# An antibody Fv against Vibrio ParB

The starting design is an antibody Fv, with heavy and light variable domains (VH and VL), set against a Vibrio sequence of the chromosome partitioning protein ParB. The structures are computed rather than measured, and so is every verdict on whether a change strengthens, weakens or preserves binding.

Target: MAKQQYGEINDGVRSVWDIERIWTLAEALPTEEIAIDDICGPDEVTWFSLDGPLPTCRNIAKHCERIINADLSYPVILTEDFRVFDGMHRIAKCIMEGRTTIQAKRFPTNPEPDQVQEIDSK

Starting design: VH: QVQLVQSGAEVKKPGSSVKVSCKTSGGTFSTLPTNWVRQAPGQGPEWMGRVYPKTGTTNYAQKFQGRITITADKSTSTAYMELSSLTSEDTAIYYCARHGVIKGIKRISYWGQGTLVTVSS VL: QSVLTQPPSASGTPGQRVTISCSGSSSNIGIFYVNWYQHLPGTAPKLLMSSLRIRASGVPARFSGSKSGTSASLAISGLRSEDEADYYCASWDLSLGAWVFGGGTKLTVL

The two are predicted to dock like this:
Amino acid sequence: MAKQQYGEINDGVRSVWDIERIWTLAEALPTEEIAIDDICGPDEVTWFSLDGPLPTCRNIAKHCERIINADLSYPVILTEDFRVFDGMHRIAKCIMEGRTTIQAKRFPTNPEPDQVQEIDSK
Amino acid sequence: QVQLVQSGAEVKKPGSSVKVSCKTSGGTFSTLPTNWVRQAPGQGPEWMGRVYPKTGTTNYAQKFQGRITITADKSTSTAYMELSSLTSEDTAIYYCARHGVIKGIKRISYWGQGTLVTVSS
Amino acid sequence: QSVLTQPPSASGTPGQRVTISCSGSSSNIGIFYVNWYQHLPGTAPKLLMSSLRIRASGVPARFSGSKSGTSASLAISGLRSEDEADYYCASWDLSLGAWVFGGGTKLTVL
Repeated sequence: MAKQQYGEINDGVRSVWDIERIWTLAEALPTEEIAIDDICGPDEVTWFSLDGPLPTCRNIAKHCERIINADLSYPVILTEDFRVFDGMHRIAKCIMEGRTTIQAKRFPTNPEPDQVQEIDSK
Repeated sequence: QVQLVQSGAEVKKPGSSVKVSCKTSGGTFSTLPTNWVRQAPGQGPEWMGRVYPKTGTTNYAQKFQGRITITADKSTSTAYMELSSLTSEDTAIYYCARHGVIKGIKRISYWGQGTLVTVSS
Repeated sequence: QSVLTQPPSASGTPGQRVTISCSGSSSNIGIFYVNWYQHLPGTAPKLLMSSLRIRASGVPARFSGSKSGTSASLAISGLRSEDEADYYCASWDLSLGAWVFGGGTKLTVL
């Protein structure tokens, strides 16, 4: 199936990481408790977009199911600036349960992306 | 322009501590790390550690664990590095350095002018 | 001594192309970007570029970088006397949890 990826757009450049590779590299990182308020991303629009999935009732229900089924025994993986490489549904589950911290592995410096793309502004 | 201004040169006795300051003007202080790198005479640069000002998170090189404390004061846009139990081997120029962002990639881009610390035996 | 290995010196004549190598490992250059710094006596180090051929602002196009496996290279074409400086490579190292530097290369322009 399609490869799970994380992307960031900065200065007209899209950097893309394969999440399978990120998990492999993250084996070398310690697991630590990180305050959810220090994590970037939960207050931003990430699951939906004008060009992609819209927040329809059905799409919201699919995300709710993934949150309910999230397994908190797996740490989330964070970028160097505390953004979420993987684990947003686990963070959402912690928020819903009133937890203030989450188990995380954080890259002190991000690995080189798997892909780098310049974006036309048109 | 991002500019980093460090505190002045210091002469210290063995066994004492030194605290060097690094004030950032221009650019974003709280969301990018401030690094500390030293260079002793005749040697290449040596990374000591860094602080991420937003969270206070630090990373220290193993060589300095137990002797180094790096902090940030967001209200003054100033980072500090304190090194204790000084020996003559700690005589070096100490630099603070900030990450810049170039095409979305964060890397050490801006350096302070350096602070000479001399540890007299 | 240094985690990254550079030749201690390099030289060329004006107009030549010179390359400076930087040898690392799968825990640093194999995973992370390589930065190149120019260090002129009496000044702070200056970022030149990364292994993705992204130059810092104001750096001439005659400076280029590349990376293959666990090694990186800085190339300077059309060598000029003003290029005489010390050059350092740097990368993050996952195992050490630290930035690591090369020992430096002193470039002489003959």

Numbering runs sequentially along each chain, not by an antibody scheme. Binder residues carry VH or VL, and residues without either label belong to the target.

The light chain lies along the target loop from P108 to P113 and reaches a helix at L25 and A28. CDR-H2 meets D38, F82, R106 and the start of that same loop, while CDR-H3 reaches V13, E80, D81 and E118. Each candidate is made from the best design so far, called the parent, and compared with it.

## The light chain and the P108–P113 loop

Candidate 1 makes the change VL F32P in CDR-L1, where the phenylalanine rests against target T109, N110 and P111. Adding it should make binding far weaker, by prediction. The complex has no reliable modelled arrangement, so there are no new contacts to read. Proline removes a broad ring and constrains the backbone, and either could be the cause.

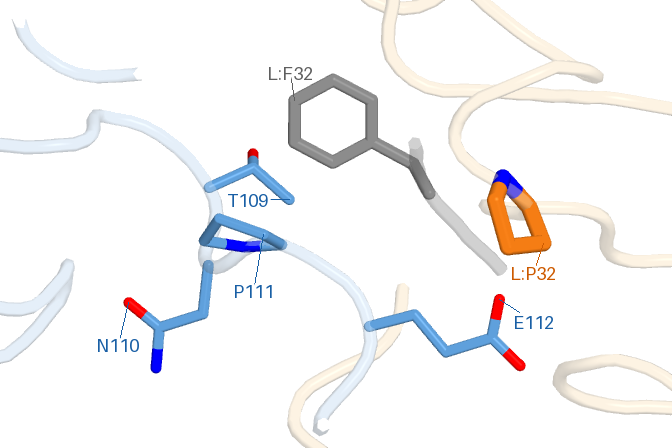
VL F32P is laid onto the parent's pose beside target T109 to E112, with the old side chain gray, the new one orange and target residues blue. Dashes in these pictures mark polar contacts in a single prediction; only those that persist from model to model count as bonds in the text.

Candidate 2 combines VH N59K, VL F32L and VL L52W. The asparagine grazes R106 and P108, the phenylalanine covers T109 to P111, and the leucine only brushes E112. The predicted outcome is a large loss, again without a dependable pose. Losing the VL F32 ring is a plausible contributor, but the other changes cannot be cleared.

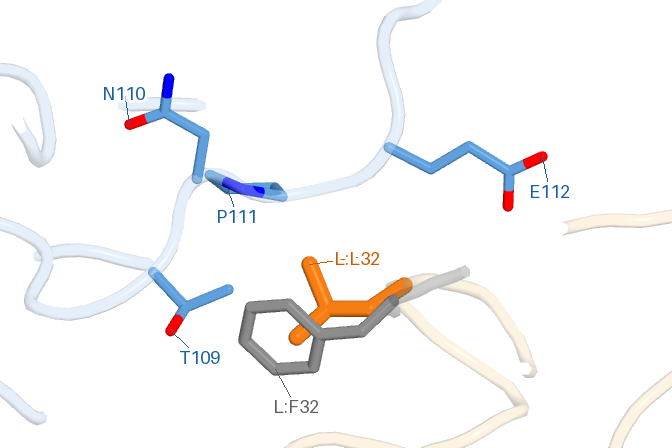
VL F32L is overlaid on the parent's pose near target T109 to E112.

Candidate 3 joins VL F32P, at the contact with T109 to P111, to VL W92V and VL L94F in CDR-L3. The tryptophan lies on P108 and T109, and the leucine on L25 and A28. Predicted affinity falls steeply, and the binder cannot be placed with confidence. Since VL F32P does as much alone, this says little about its companions.

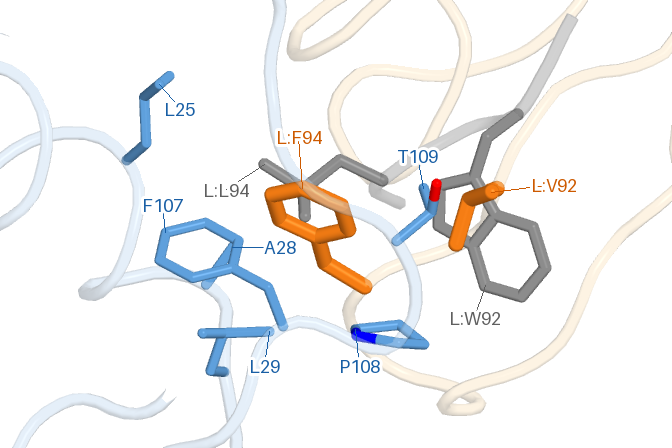
VL L94F and VL W92V are shown with target L25, A28, L29 and F107 to T109.

Candidate 4 carries VH V101T, VL F32Y and VL Y33W. The valine sits at the edge of D11, the phenylalanine on T109 to P111, and the tyrosine on E112 and P113. Modelled binding is greatly diminished. Yet VH T101 and VL Y32 keep the old contacts, and VL W33 adds a hydrogen bond to E112 and packing on V116. The contacts do not explain the loss, and a richer-looking interface need not be a better one.

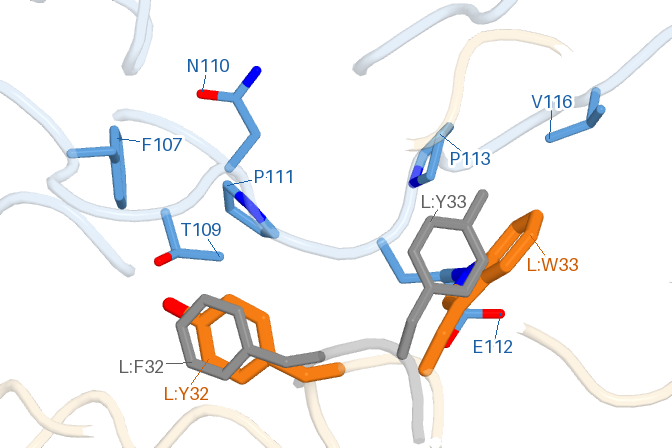
VL F32Y and VL Y33W appear with target F107, T109 to P113 and V116.

## Around the helix at L25 and A28

Candidate 5 takes VL L94F alone, replacing the leucine that leans on L25 and A28. Its predicted association is disfavored relative to the parent. The ring keeps A28 and reaches L29 and F107, but leaves L25. Elsewhere, VH Y52 gains a hydrogen bond to the E80 backbone and VH K106 stops packing on E80. A rigid ring may fit this nonpolar patch less well than leucine, nudging the whole binder.

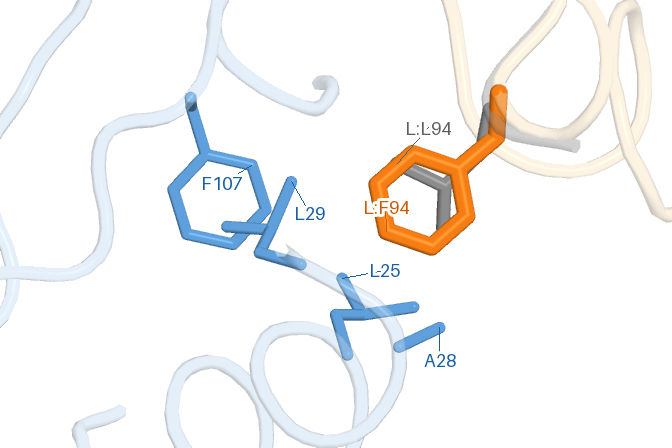
VL L94F is shown beside target L25, A28, L29 and F107.

Candidate 6 brings together VH R50K, VL Y33L and VL L94D. The arginine packs on P108 and hydrogen-bonds to its backbone and to T109, close to the like charge of R106. The tyrosine covers E112 and P113, and the leucine L25 and A28. This binder is predicted to underperform the parent. VH K50 keeps the hydrogen bonds but not the packing, VL L33 loses P113, and VL D94 makes no lasting contact. VH K106 also slips off E80. Aspartate is a poor match for a nonpolar patch, though any of these losses might matter.

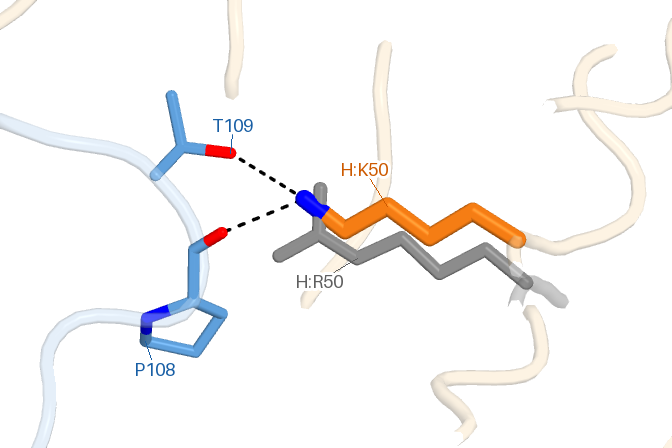
VH R50K is shown with target P108 and T109.

Candidate 7 consists of VH T57P, VL L52I and VL L94Y. The threonine skims F82 and R106, VL L52 skims E112, and VL L94 sits on L25 and A28. Together they should make predicted binding much weaker. No trustworthy pose emerges. A ring at VL 94 echoes candidate 5, but proline could also distort CDR-H2, and the causes cannot be separated.

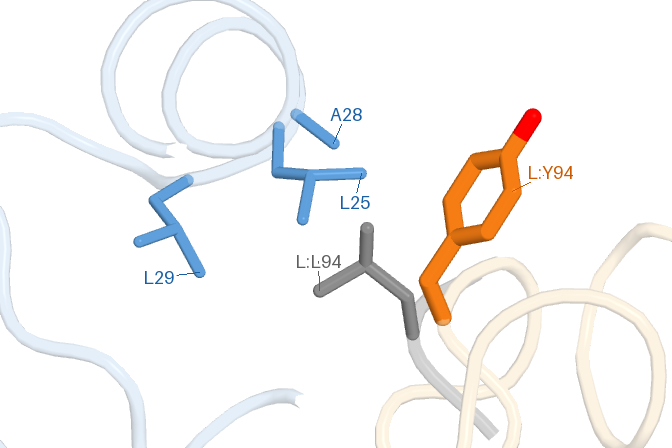
VL L94Y is laid onto the parent's pose near target L25, A28 and L29.

## The D38–F82 patch and the neighboring loop

Candidate 8 makes VH T55V, VL L52R and VL W92F. The threonine packs against D38 and F82, the leucine hardly reaches E112, and the tryptophan lies on P108 and T109. The computed outcome is an improvement, and this becomes the parent.

VH V55 and VL F92 keep their predecessors' partners, while VL R52 forms a salt bridge with E112. Hydrogen bonds appear from VH Y52 to D81 and from the VH G104 backbone to D11. VH R50 loses its bond to T109, and VH K103 and VH K106 lose packing on V13 and E80 respectively. Both the new charge pair and a more nonpolar surface against F82 could help, but no single change can take the credit.

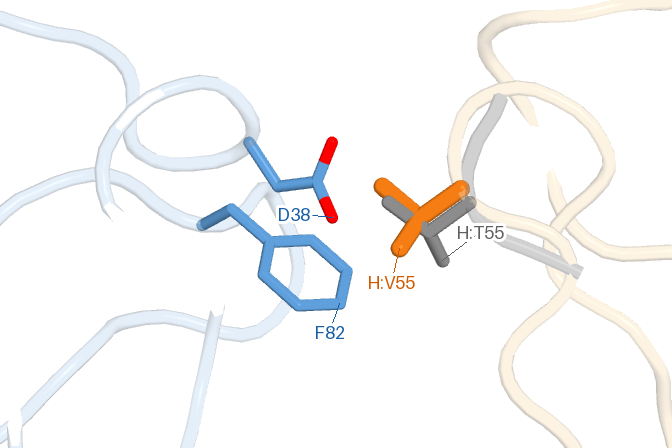
VH T55V is shown against target D38 and F82.

Candidate 9 introduces VH V55W, VL Y33R and VL F92N. These replace contacts with D38 and F82, with E112 and P113, and with P108 and T109, in that order. Predicted affinity falls sharply, with no convincing pose. Tryptophan may crowd the valine's site, and the other changes strip rings from the proline-rich target loop, so several causes are plausible.

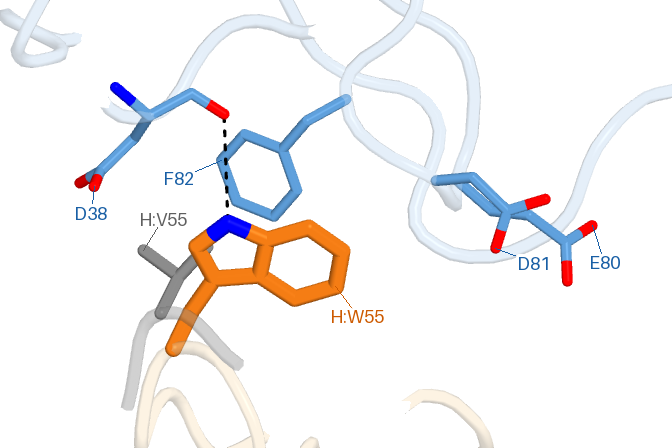
VH V55W is shown near target D38, E80, D81 and F82.

Candidate 10 is VH V55S alone, at the valine touching D38 and F82. Modelled binding is diminished. Serine holds no steady contact, and VH Y52 trades its hydrogen bond to D81 for bonding and packing with R106. The position seems to need enough nonpolar bulk to reach the patch.

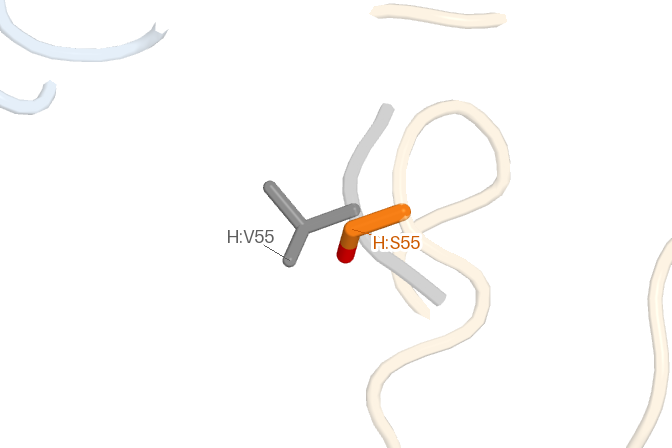
VH V55S is shown with the parent laid onto the new pose and no target residue near enough to draw.

Candidate 11 returns to the ring on T109, N110 and P111 with VL F32I. Predicted association is strongly disfavored relative to the parent. Isoleucine only grazes T109 to E112. The effects spread: VH Y52 loses its bond to D81, VH K106 its packing there, and VL L94 its contact with L25. Hydrophobicity alone is evidently not enough, and phenylalanine's flat shape probably helps seat the whole Fv.

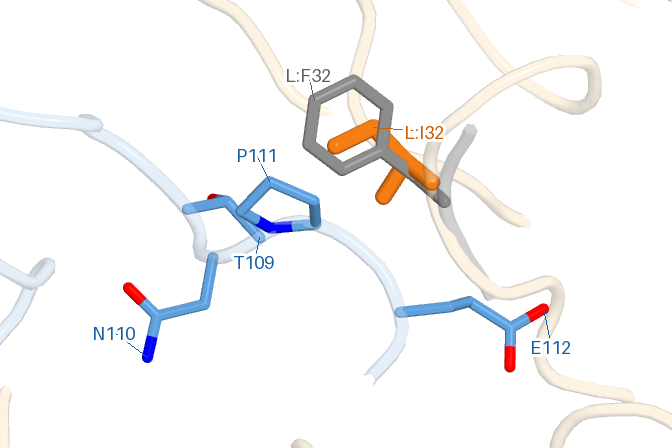
VL F32I is shown beside target T109 to E112.

Candidate 12 makes VH K54R in CDR-H2, where lysine just brushes C40. It is predicted to outperform the parent and takes its place. Arginine hydrogen-bonds to the D38 backbone, and VH K106 regains its packing on E80. The charge is unchanged, so the likely advantage is arginine's reach and its broader array of hydrogen-bond donors.

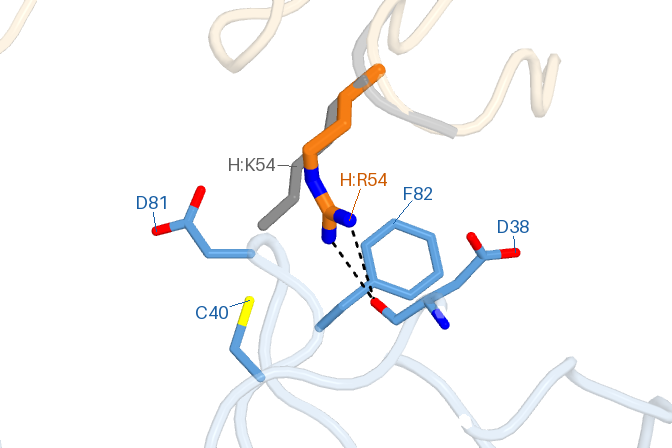
VH K54R is shown with target D38, C40, D81 and F82.

## The heavy chain near R106, D11 and D81

Candidate 13 combines VH P33N, VH R50Q and VH R107M. Neither VH P33 nor VH R107 has a lasting target contact. VH R50 packs on P108 and bonds to its backbone, with target R106 nearby. Adding these changes should make binding tighter in the model, and they are carried forward.

VH Q50 keeps the backbone bond, gives up the packing and removes the like-charge pairing. VH N33 lightly touches E80, R106 and P108, while VH M107 stays out of contact. Relief of repulsion is an attractive explanation, but the change at VH 50 is not isolated.

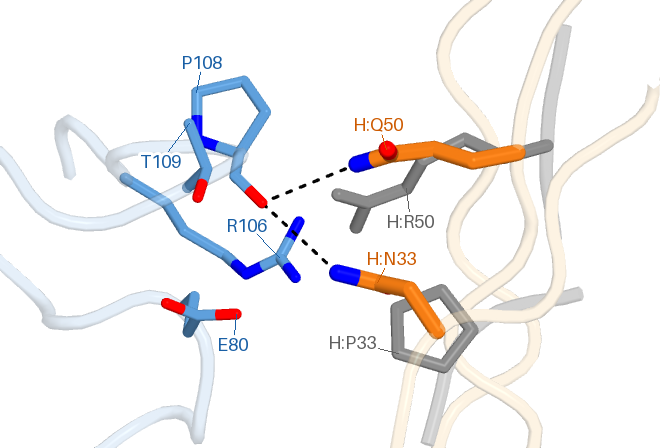
VH R50Q and VH P33N appear with target E80, R106, P108 and T109.

Candidate 14 makes VH V101I in CDR-H3, where valine grazes D11. The predicted outcome is essentially no change, so the parent stays. Isoleucine brushes N10 as well as D11, probably too lightly for the extra carbon to matter.

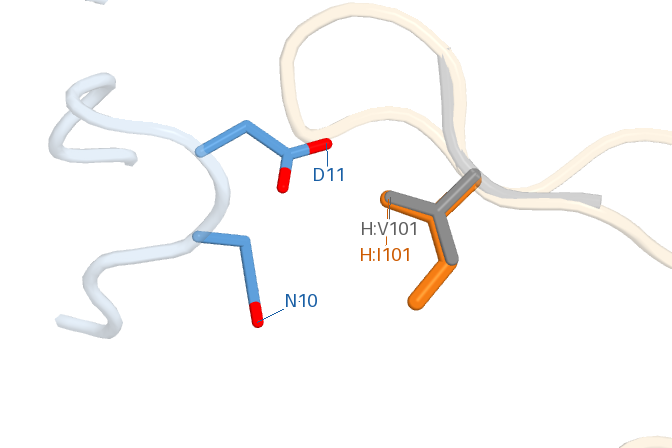
VH V101I is shown near target N10 and D11.

Candidate 15 makes VH Y52F, at a tyrosine that hydrogen-bonds to D81 and packs on D81 and F82. Predicted affinity stays about level, and the parent is kept. Phenylalanine retains the packing without the bond, suggesting that the hydroxyl adds little.

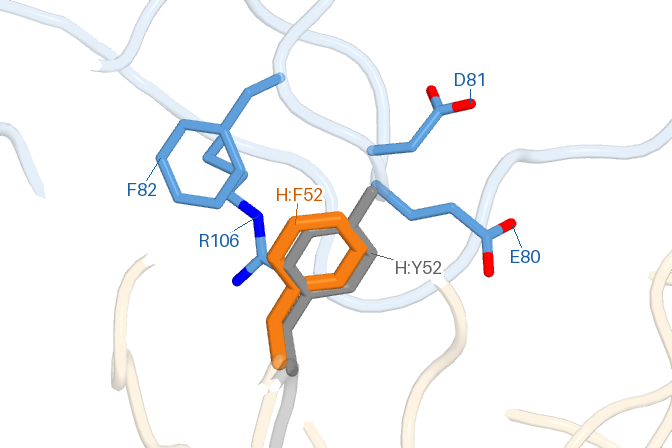
VH Y52F is shown with target E80, D81, F82 and R106.

Candidate 16 makes VH Y52W at the same contact with D81 and F82. Modelled binding is roughly preserved, and the parent remains. Tryptophan instead bonds to the E80 backbone and packs on R106 and P108, while VH Q50 and VH N59 lose their contacts with P108. The gains and losses appear to cancel.

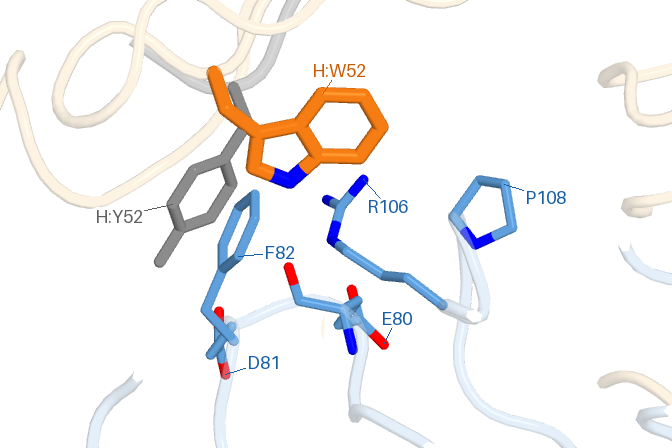
VH Y52W is shown with target E80 to F82, R106 and P108.

## What the target asks of a binder

The best design is candidate 13, which has a confidently modelled interface and is predicted to bind far better than the start. It carries VH P33N, VH R50Q, VH K54R, VH T55V, VH R107M, VL L52R and VL W92F.

Final design: VH: QVQLVQSGAEVKKPGSSVKVSCKTSGGTFSTLNTNWVRQAPGQGPEWMGQVYPRVGTTNYAQKFQGRITITADKSTSTAYMELSSLTSEDTAIYYCARHGVIKGIKMISYWGQGTLVTVSS VL: QSVLTQPPSASGTPGQRVTISCSGSSSNIGIFYVNWYQHLPGTAPKLLMSSRRIRASGVPARFSGSKSGTSASLAISGLRSEDEADYYCASFDLSLGAWVFGGGTKLTVL

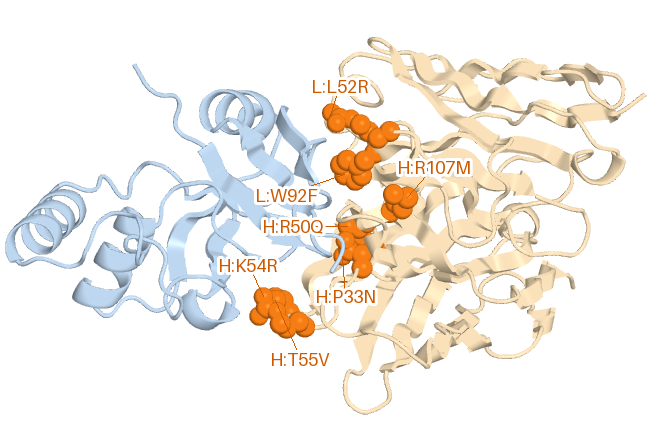
The final complex has the target in pale blue, the binder in pale orange and the side chains that differ from the start as orange spheres.

The predictions favor aromatic cover along the target's P108–P113 loop. The clearest need is phenylalanine at VL 32, alongside tyrosine at VL 33 and a ring at VL 92. VL I31 adds a backbone bond to E112, and leucine at VL 94 suits the nonpolar patch around L25 and A28. The favored design meets the acidic residues with positive charges, VL R52 and VL K67 at E112 and VH K106 at D81.

In CDR-H2, the predictions favor arginine at VH 54 for the D38 backbone and a compact nonpolar residue at VH 55 against F82. Tyrosine, phenylalanine and tryptophan serve about equally at VH 52. A neutral hydrogen-bond donor at VH 50 appears to suit the neighborhood of R106, though it comes only with other changes.

They argue against replacing VL F32, putting phenylalanine at VL 94 or shrinking VH 55 to serine. More tentatively, they discourage aspartate or tyrosine at VL 94, tryptophan at VH 55 and removing the rings that line the target loop.